Engineer: The target is a nuclear transport factor 2 family protein from Geovibrionaceae: MTETLTPSEIIQFRAECYRNLDGRGVFSLYSERSELCRFFSEESFHDHFSRQTAGSTHAGVKIVSEQCKGGLAEVKYIEYIHEGALLVSYYSKTALVTEDGQWKILRESREMRKNAITT

The starting nanobody is: QLQLVESGGGLVQAGGSLRLSCTASGRAVLMGWFRQGPGKEREFVASIIWVLGKTYYADSVKGRFTISRDNAKNTLYLQMNSLKSEDTAVYYCAKPRSDLNLAKQLNPDGVDVWGKGTRVTVSS

Folding the sequences together gives this model.
Amino acid sequence: MTETLTPSEIIQFRAECYRNLDGRGVFSLYSERSELCRFFSEESFHDHFSRQTAGSTHAGVKIVSEQCKGGLAEVKYIEYIHEGALLVSYYSKTALVTEDGQWKILRESREMRKNAITT
Amino acid sequence: QLQLVESGGGLVQAGGSLRLSCTASGRAVLMGWFRQGPGKEREFVASIIWVLGKTYYADSVKGRFTISRDNAKNTLYLQMNSLKSEDTAVYYCAKPRSDLNLAKQLNPDGVDVWGKGTRVTVSS
Repeated sequence: MTETLTPSEIIQFRAECYRNLDGRGVFSLYSERSELCRFFSEESFHDHFSRQTAGSTHAGVKIVSEQCKGGLAEVKYIEYIHEGALLVSYYSKTALVTEDGQWKILRESREMRKNAITT
Repeated sequence: QLQLVESGGGLVQAGGSLRLSCTASGRAVLMGWFRQGPGKEREFVASIIWVLGKTYYADSVKGRFTISRDNAKNTLYLQMNSLKSEDTAVYYCAKPRSDLNLAKQLNPDGVDVWGKGTRVTVSS
């Protein structure tokens, strides 16, 4: 269906939501089965998000790979974030499931894999 | 906060074309166009996911209208071709709520920010 986002497009949408400081947009990408949706309501996540994102700016993502098997997907990608004067990169991995015909984030992990770059 | 200013409306003959513009004062994840015809409810026309360039259209305008954006000018466009009298309406630039489950944004109640509108009249 051309009106749905692919797993990689979900990751790109998430990055744009962070760039726009749009916590409600971020929350909407998560499966109701995710730990995020179990711990937060939309409203409480919005409050948490606003405090957590002060002082950093999402600078984009680079998709490394996308694998889909049935109703499950995994995206591996590099995230770029300005943390003060430094541009930090992370290797990230996100597992997704379909809900009502749209991919949603189920689980994620992140690790810093590269040295910070002063720009 | 976010402010949306439309322009480009006017009087046009059926079969003609118009391009609407909407200048935004800031960035948004989703943007779109709605319209309200005489005596009718405000209805969805088109939307775009800013970073992806993915677009969505109401069935009534598919193939005739094209939504697009210019990143440098922070401006949203609606190219309207093959205009019909039924397209007569006030057209509103909008920032829908950035909820993916409602990404198509078919409901005006899901809009965070409205522009003031620009009037389009299609004469037969």

Analyst: All structures and binding effects here are computed predictions, not measurements.

Engineer: Numbering sequentially along each chain, does the binder gain or lose affinity with Leu100→Tyr + Gly110→Arg?

Analyst: It gains predicted affinity and becomes the best design so far. Tyr100 keeps leucine's packing against target Leu5, Ile10, Leu29, Gln102 and Lys104, and its backbone hydrogen bond to target Ser28. It adds packing on that serine and a hydrogen bond to the backbone of target Trp103. Binder position 110 has no lasting contact either way, but this step cannot separate the two substitutions.

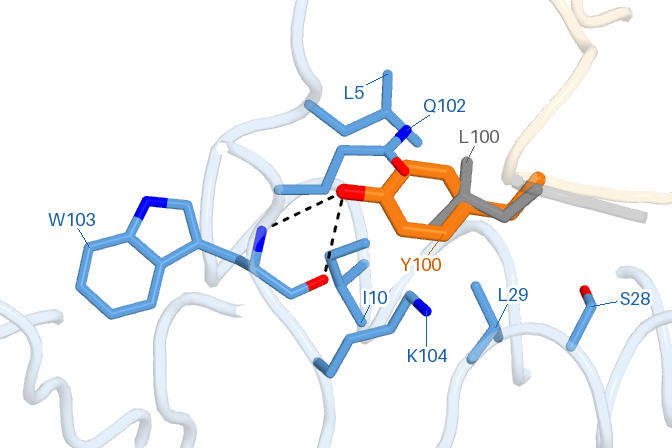
Leu100→Tyr, old side chain gray and new orange, with target residues including Leu5, Ser28 and Trp103 in blue. The close-ups each come from a single predicted structure, whose polar contacts are dashed; the discussion ignores those that don't recur across predictions.

Engineer: Is Val29→Ile predicted to improve on that design?

Analyst: No, it ranks lower, so valine stays. Both side chains lie against target Phe13, Glu16, Cys17 and Asn20, and isoleucine also reaches target Asp22. Its extra carbon may crowd a site that valine already fills.

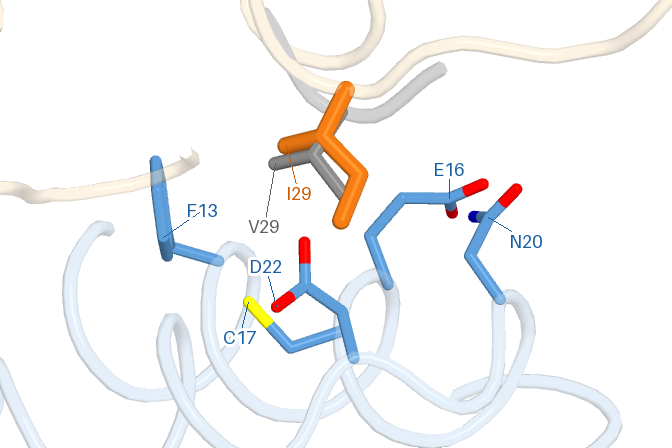
Val29→Ile with target Phe13, Glu16, Cys17, Asn20 and Asp22.

Engineer: Is the Ser98→Arg + Tyr100→Gln variant expected to bind more strongly?

Analyst: No, far more weakly in the prediction, with no reliable bound arrangement. Binder Ser98 normally hydrogen-bonds to target Asp22, while Tyr100 covers a largely hydrophobic patch. Arginine may be too large, or glutamine a poor replacement for the ring.

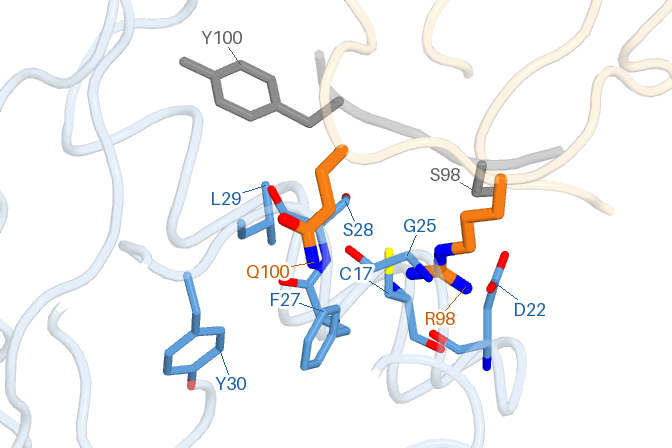
Ser98→Arg + Tyr100→Gln overlaid on the earlier pose, with target Asp22, Gly25, Ser28 and Leu29.

Engineer: So if I introduce Tyr100→Leu, does binding go down?

Analyst: No, predicted binding holds about steady, and the best design so far keeps tyrosine. Leucine gives up the bond to target Trp103 and the packing on target Ser28 but retains the rest. Those extras seem to matter little here, suggesting that binder Arg110 contributes to the first step's gain.

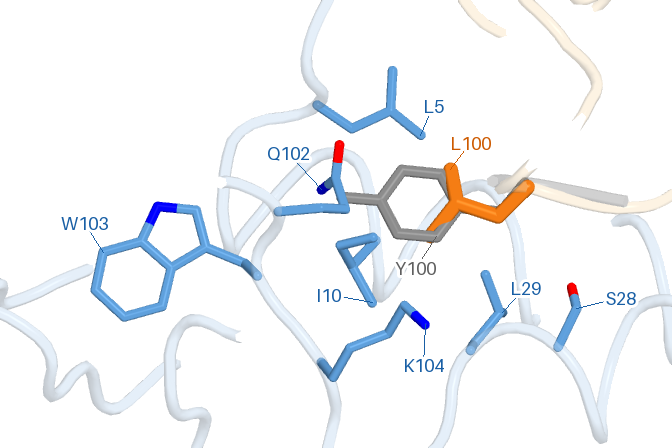
Tyr100→Leu with target Leu5, Ile10, Ser28 and Trp103.

Engineer: Tell me whether Ser98→Ile + Asn101→His gains or loses affinity.

Analyst: It loses a great deal of predicted affinity, and the binder cannot be placed with confidence. Binder Ser98 and Asn101 ordinarily hydrogen-bond to target Asp22 and Lys104, respectively. Isoleucine has no hydroxyl to offer, and histidine presents its polar atoms differently from asparagine, so either could be responsible.

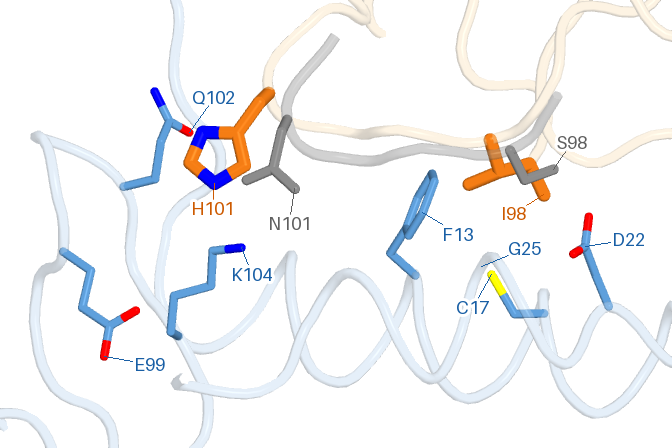
Ser98→Ile + Asn101→His with target Asp22, Gly25, Gln102 and Lys104.

Engineer: Would Arg27→Trp + Arg97→Gln improve on the best design so far?

Analyst: No, it is a predicted setback. Binder position 27 only grazes target Glu16 and Asn20, with tryptophan also brushing target Arg19, so the ring finds little to hold. Replacing binder Arg97 removes a like charge near target Arg24 but also a salt bridge to target Glu42. That trade may be unfavorable, though neither substitution is isolated.

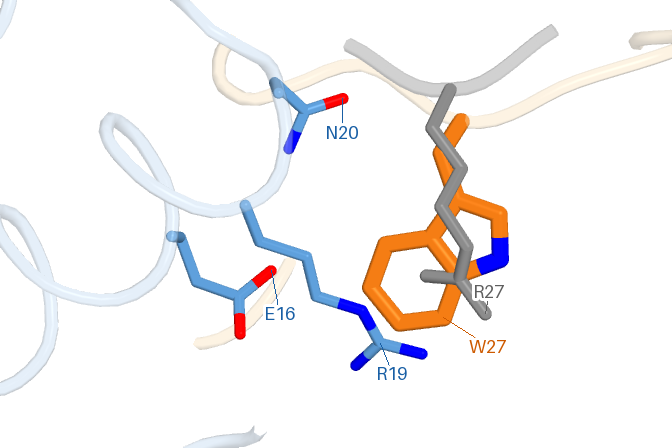
Arg27→Trp with target Glu16, Arg19 and Asn20.

Engineer: Does Lys54→His + Lys104→Tyr in the binder strengthen predicted binding?

Analyst: No, modelled binding is much weaker, with no dependable pose. Binder Lys54 forms a salt bridge with target Glu9, hydrogen-bonds to the backbone of target Thr4 and rests against target Leu5. A shorter, mostly neutral histidine would struggle to do all that. Binder Lys104 merely skims target Glu3, but its replacement could also contribute.

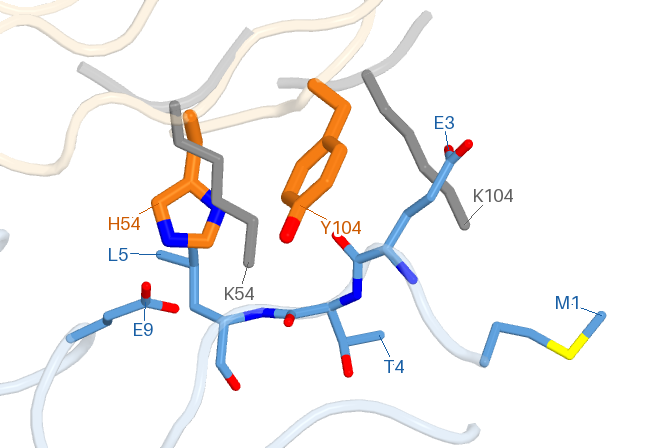
Lys54→His + Lys104→Tyr overlaid on the earlier pose, with target Glu3, Thr4, Leu5 and Glu9.

Engineer: If I introduce Val29→Lys, does binding drop?

Analyst: Yes, predicted binding drops sharply, and no convincing complex emerges. Valine's site includes the nonpolar side chains of target Phe13 and Cys17. A long, charged lysine probably fits poorly there, even with target Glu16 nearby.

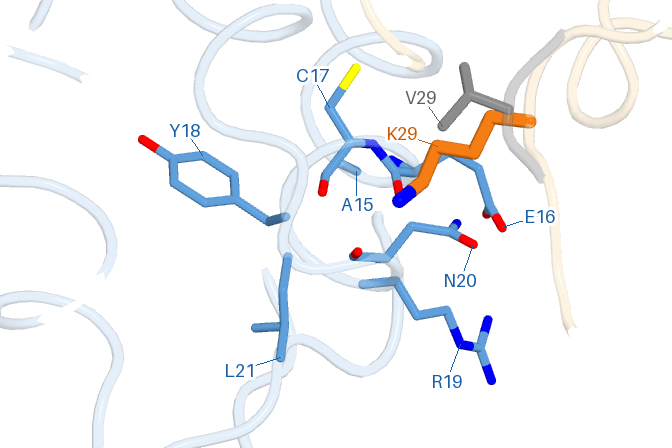
Val29→Lys overlaid on the earlier pose, with target Glu16, Cys17 and Asn20.

Engineer: Does Ala28→Pro gain or lose affinity?

Analyst: It gains predicted affinity and is carried forward. Like alanine, proline has only glancing contact with target Asn20. However, the backbone of neighboring binder Arg27 gains hydrogen bonds to target Arg19 and Asn20, while binder Tyr56 loses one to the backbone of target Glu3. Proline restricts backbone rotation and may hold the loop in a favorable shape.

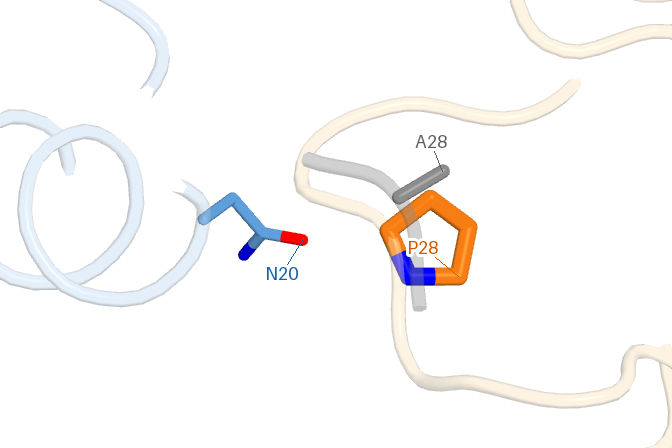
Ala28→Pro with target Asn20.

Engineer: Is Val29→Lys + Asn101→Thr an improvement on that?

Analyst: No, it is predicted to be far worse, with no trustworthy placement. Lysine at 29 is damaging alone, so it may suffice to explain this. Binder Asn101 otherwise hydrogen-bonds to target Lys104 and the backbone of target Ser28, but threonine's own effect cannot be read here.

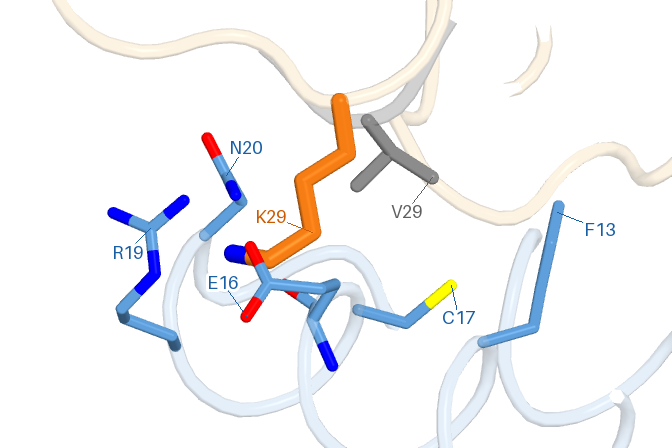
Val29→Lys overlaid on the earlier pose, with target Phe13, Glu16, Cys17 and Asn20.

Engineer: Is the Val29→Tyr variant predicted to bind more strongly?

Analyst: No, it is expected to bind far more weakly, and its pose is uncertain. Valine sits against the target helix bearing Phe13 and Cys17. With isoleucine, lysine and tyrosine all faring worse, limited room is the likeliest shared explanation.

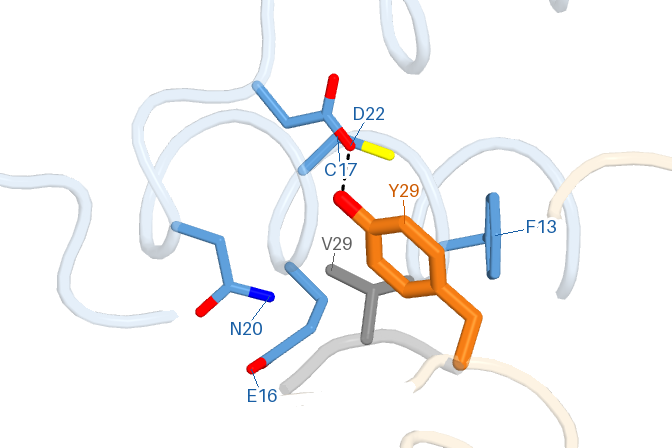
Val29→Tyr with target Phe13, Cys17, Asn20 and Asp22.

Engineer: So with Ala103→Leu, does binding go down?

Analyst: No, predicted binding goes up, making this the best design so far. Neither residue makes a consistent target contact, and binder Ser98 loses a backbone-to-backbone hydrogen bond with target Gly25. The contacts do not explain the gain.

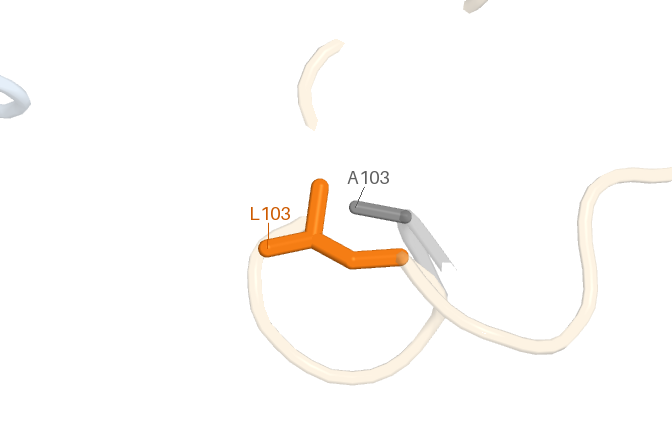
Ala103→Leu, with no target residue close enough to draw.

Engineer: In this background, does Tyr100→Leu gain or lose affinity?

Analyst: It loses predicted affinity, so tyrosine stays. Leucine again lacks the bond to target Trp103 and the packing on target Ser28, and now the backbone bond to that serine goes too. Binder Asp99 picks up packing there, while binder Tyr56 leaves target Thr2. These further losses may explain why a previously neutral substitution now costs something.

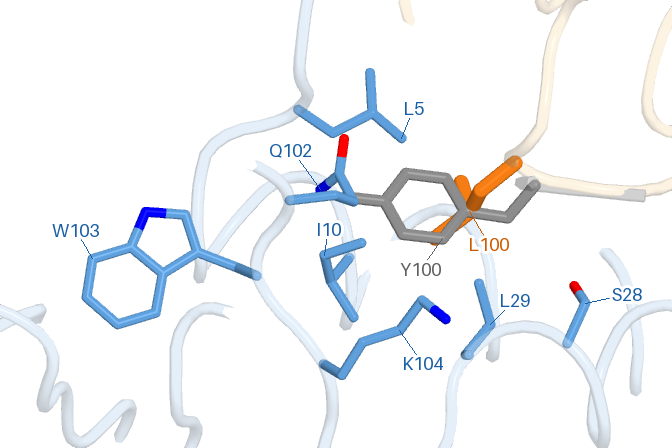
Tyr100→Leu with target Ser28, Leu29, Gln102 and Trp103.

Engineer: Would Asp99→Tyr be an improvement?

Analyst: No, it is a large predicted step backward. Aspartate hardly meets target Ser28, whereas tyrosine packs against target Phe13, Cys17, Asp22 and Gly25. It also hydrogen-bonds to target Asp22 and, through its backbone, to target Ser28 and Gln102.

But the binder shifts. Its Leu102 and Leu103 gain contacts, while its Arg27 loses the backbone bonds to target Arg19 and Asn20, and its Leu52 leaves target Gln12. The ring seems to win local contacts at the expense of the overall fit.

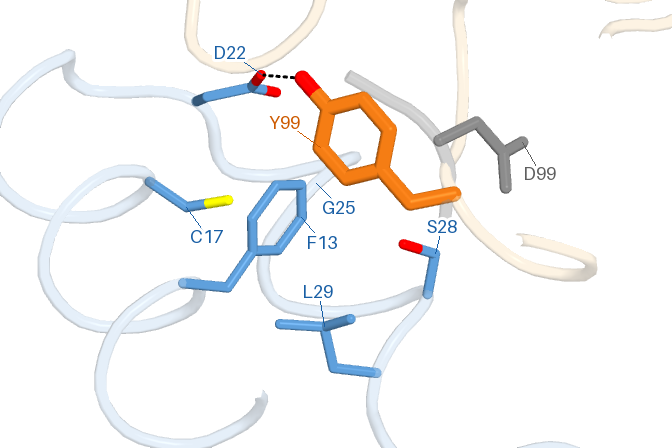
Asp99→Tyr with target Phe13, Cys17, Asp22 and Gly25.

Engineer: Does Tyr56→Glu strengthen predicted binding?

Analyst: No, computed binding is comparable, and tyrosine is kept. Both residues lean on target Thr2, in the loop at the start of the chain. This peripheral contact appears to accept either a ring or an acid.

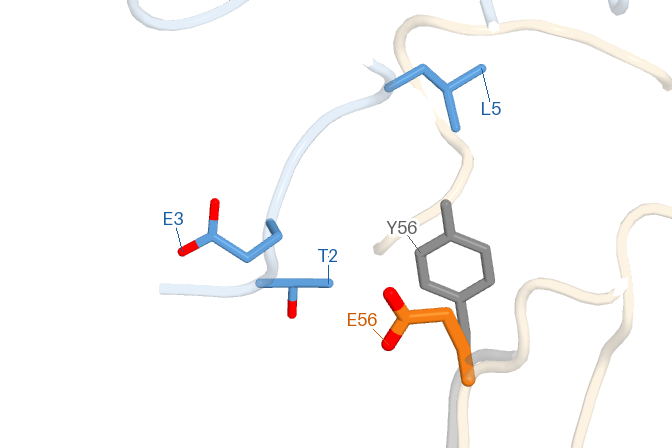
Tyr56→Glu with target Thr2, Glu3 and Leu5.

Engineer: If I introduce Ser98→Arg alone, does binding fall?

Analyst: Yes, predicted binding falls steeply, leaving no credible pose. Arginine might seem a natural partner for target Asp22, to which serine hydrogen-bonds, but it is much bulkier and target Arg24 is nearby. Together with the variant containing isoleucine here, this suggests a need for a small polar residue.

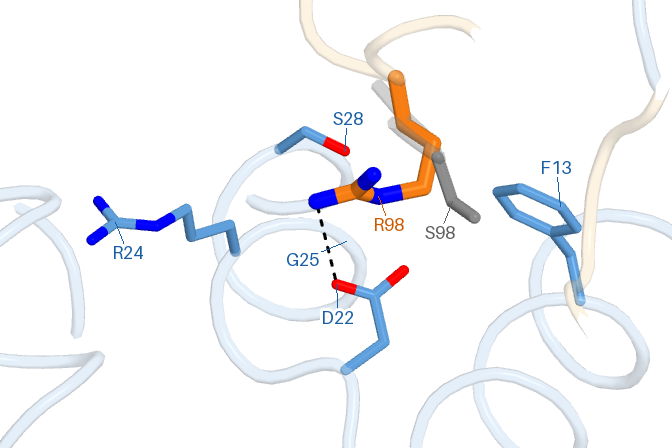
Ser98→Arg with target Asp22, Arg24 and Gly25.

Engineer: Does Val29→Ile gain or lose affinity on the best design so far?

Analyst: It loses predicted affinity again. Isoleucine adds contact with target Asp22, but binder Arg27 loses its backbone bond to target Asn20, and binder Tyr56 parts from target Thr2. Even a little extra bulk may nudge the binder out of place.

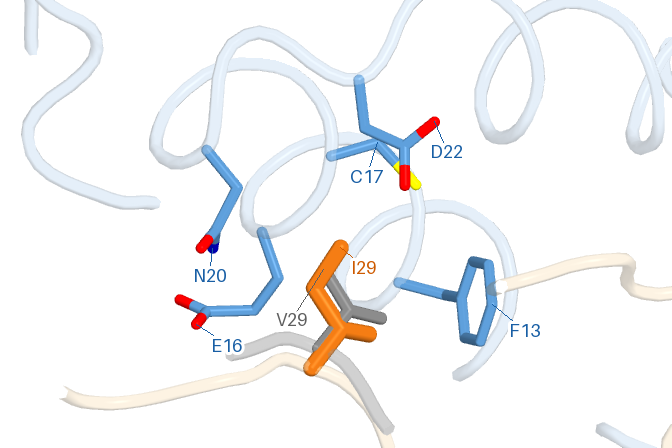
Val29→Ile with target Phe13, Glu16, Asn20 and Asp22.

Engineer: Which design ranks highest overall?

Analyst: The one with Ala28→Pro + Leu100→Tyr + Ala103→Leu + Gly110→Arg. It is predicted to bind far better than the start, with a confidently modelled interface: QLQLVESGGGLVQAGGSLRLSCTASGRPVLMGWFRQGPGKEREFVASIIWVLGKTYYADSVKGRFTISRDNAKNTLYLQMNSLKSEDTAVYYCAKPRSDYNLLKQLNPDRVDVWGKGTRVTVSS

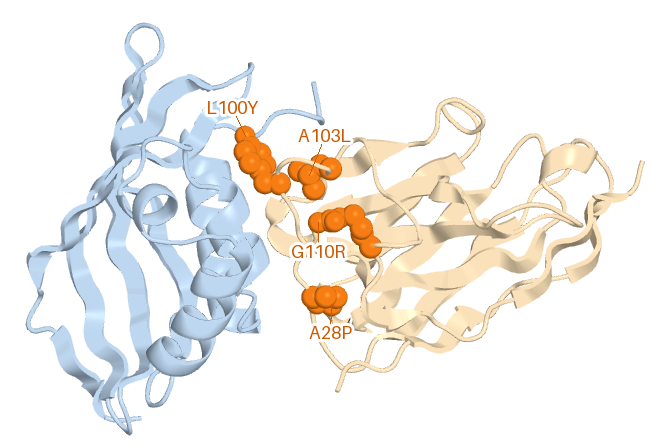
The final complex, target pale blue and binder pale orange, with side chains that differ from the start as orange spheres.

Engineer: What does this target want from a binder?

Analyst: The predictions favor a compact valine at 29 against target Phe13 and Cys17, and a small hydrogen-bonding serine at 98 facing target Asp22. At 100 they favor tyrosine, which covers target Leu5, Ile10 and Leu29 and bonds to the target backbone, though leucine matches it in one background. Binder Lys54, Arg97 and Asn101 look worth keeping, on the evidence of paired substitutions only. Binder Ile49, Val51 and Leu52 supply further packing, with no alternatives compared.

The predictions also favor binder Pro28, Leu103 and possibly Arg110, despite little or no direct contact, and tolerate glutamate at 56. They argue against larger or charged residues at 29, bulk at 98, and a ring at 99 that displaces the binder.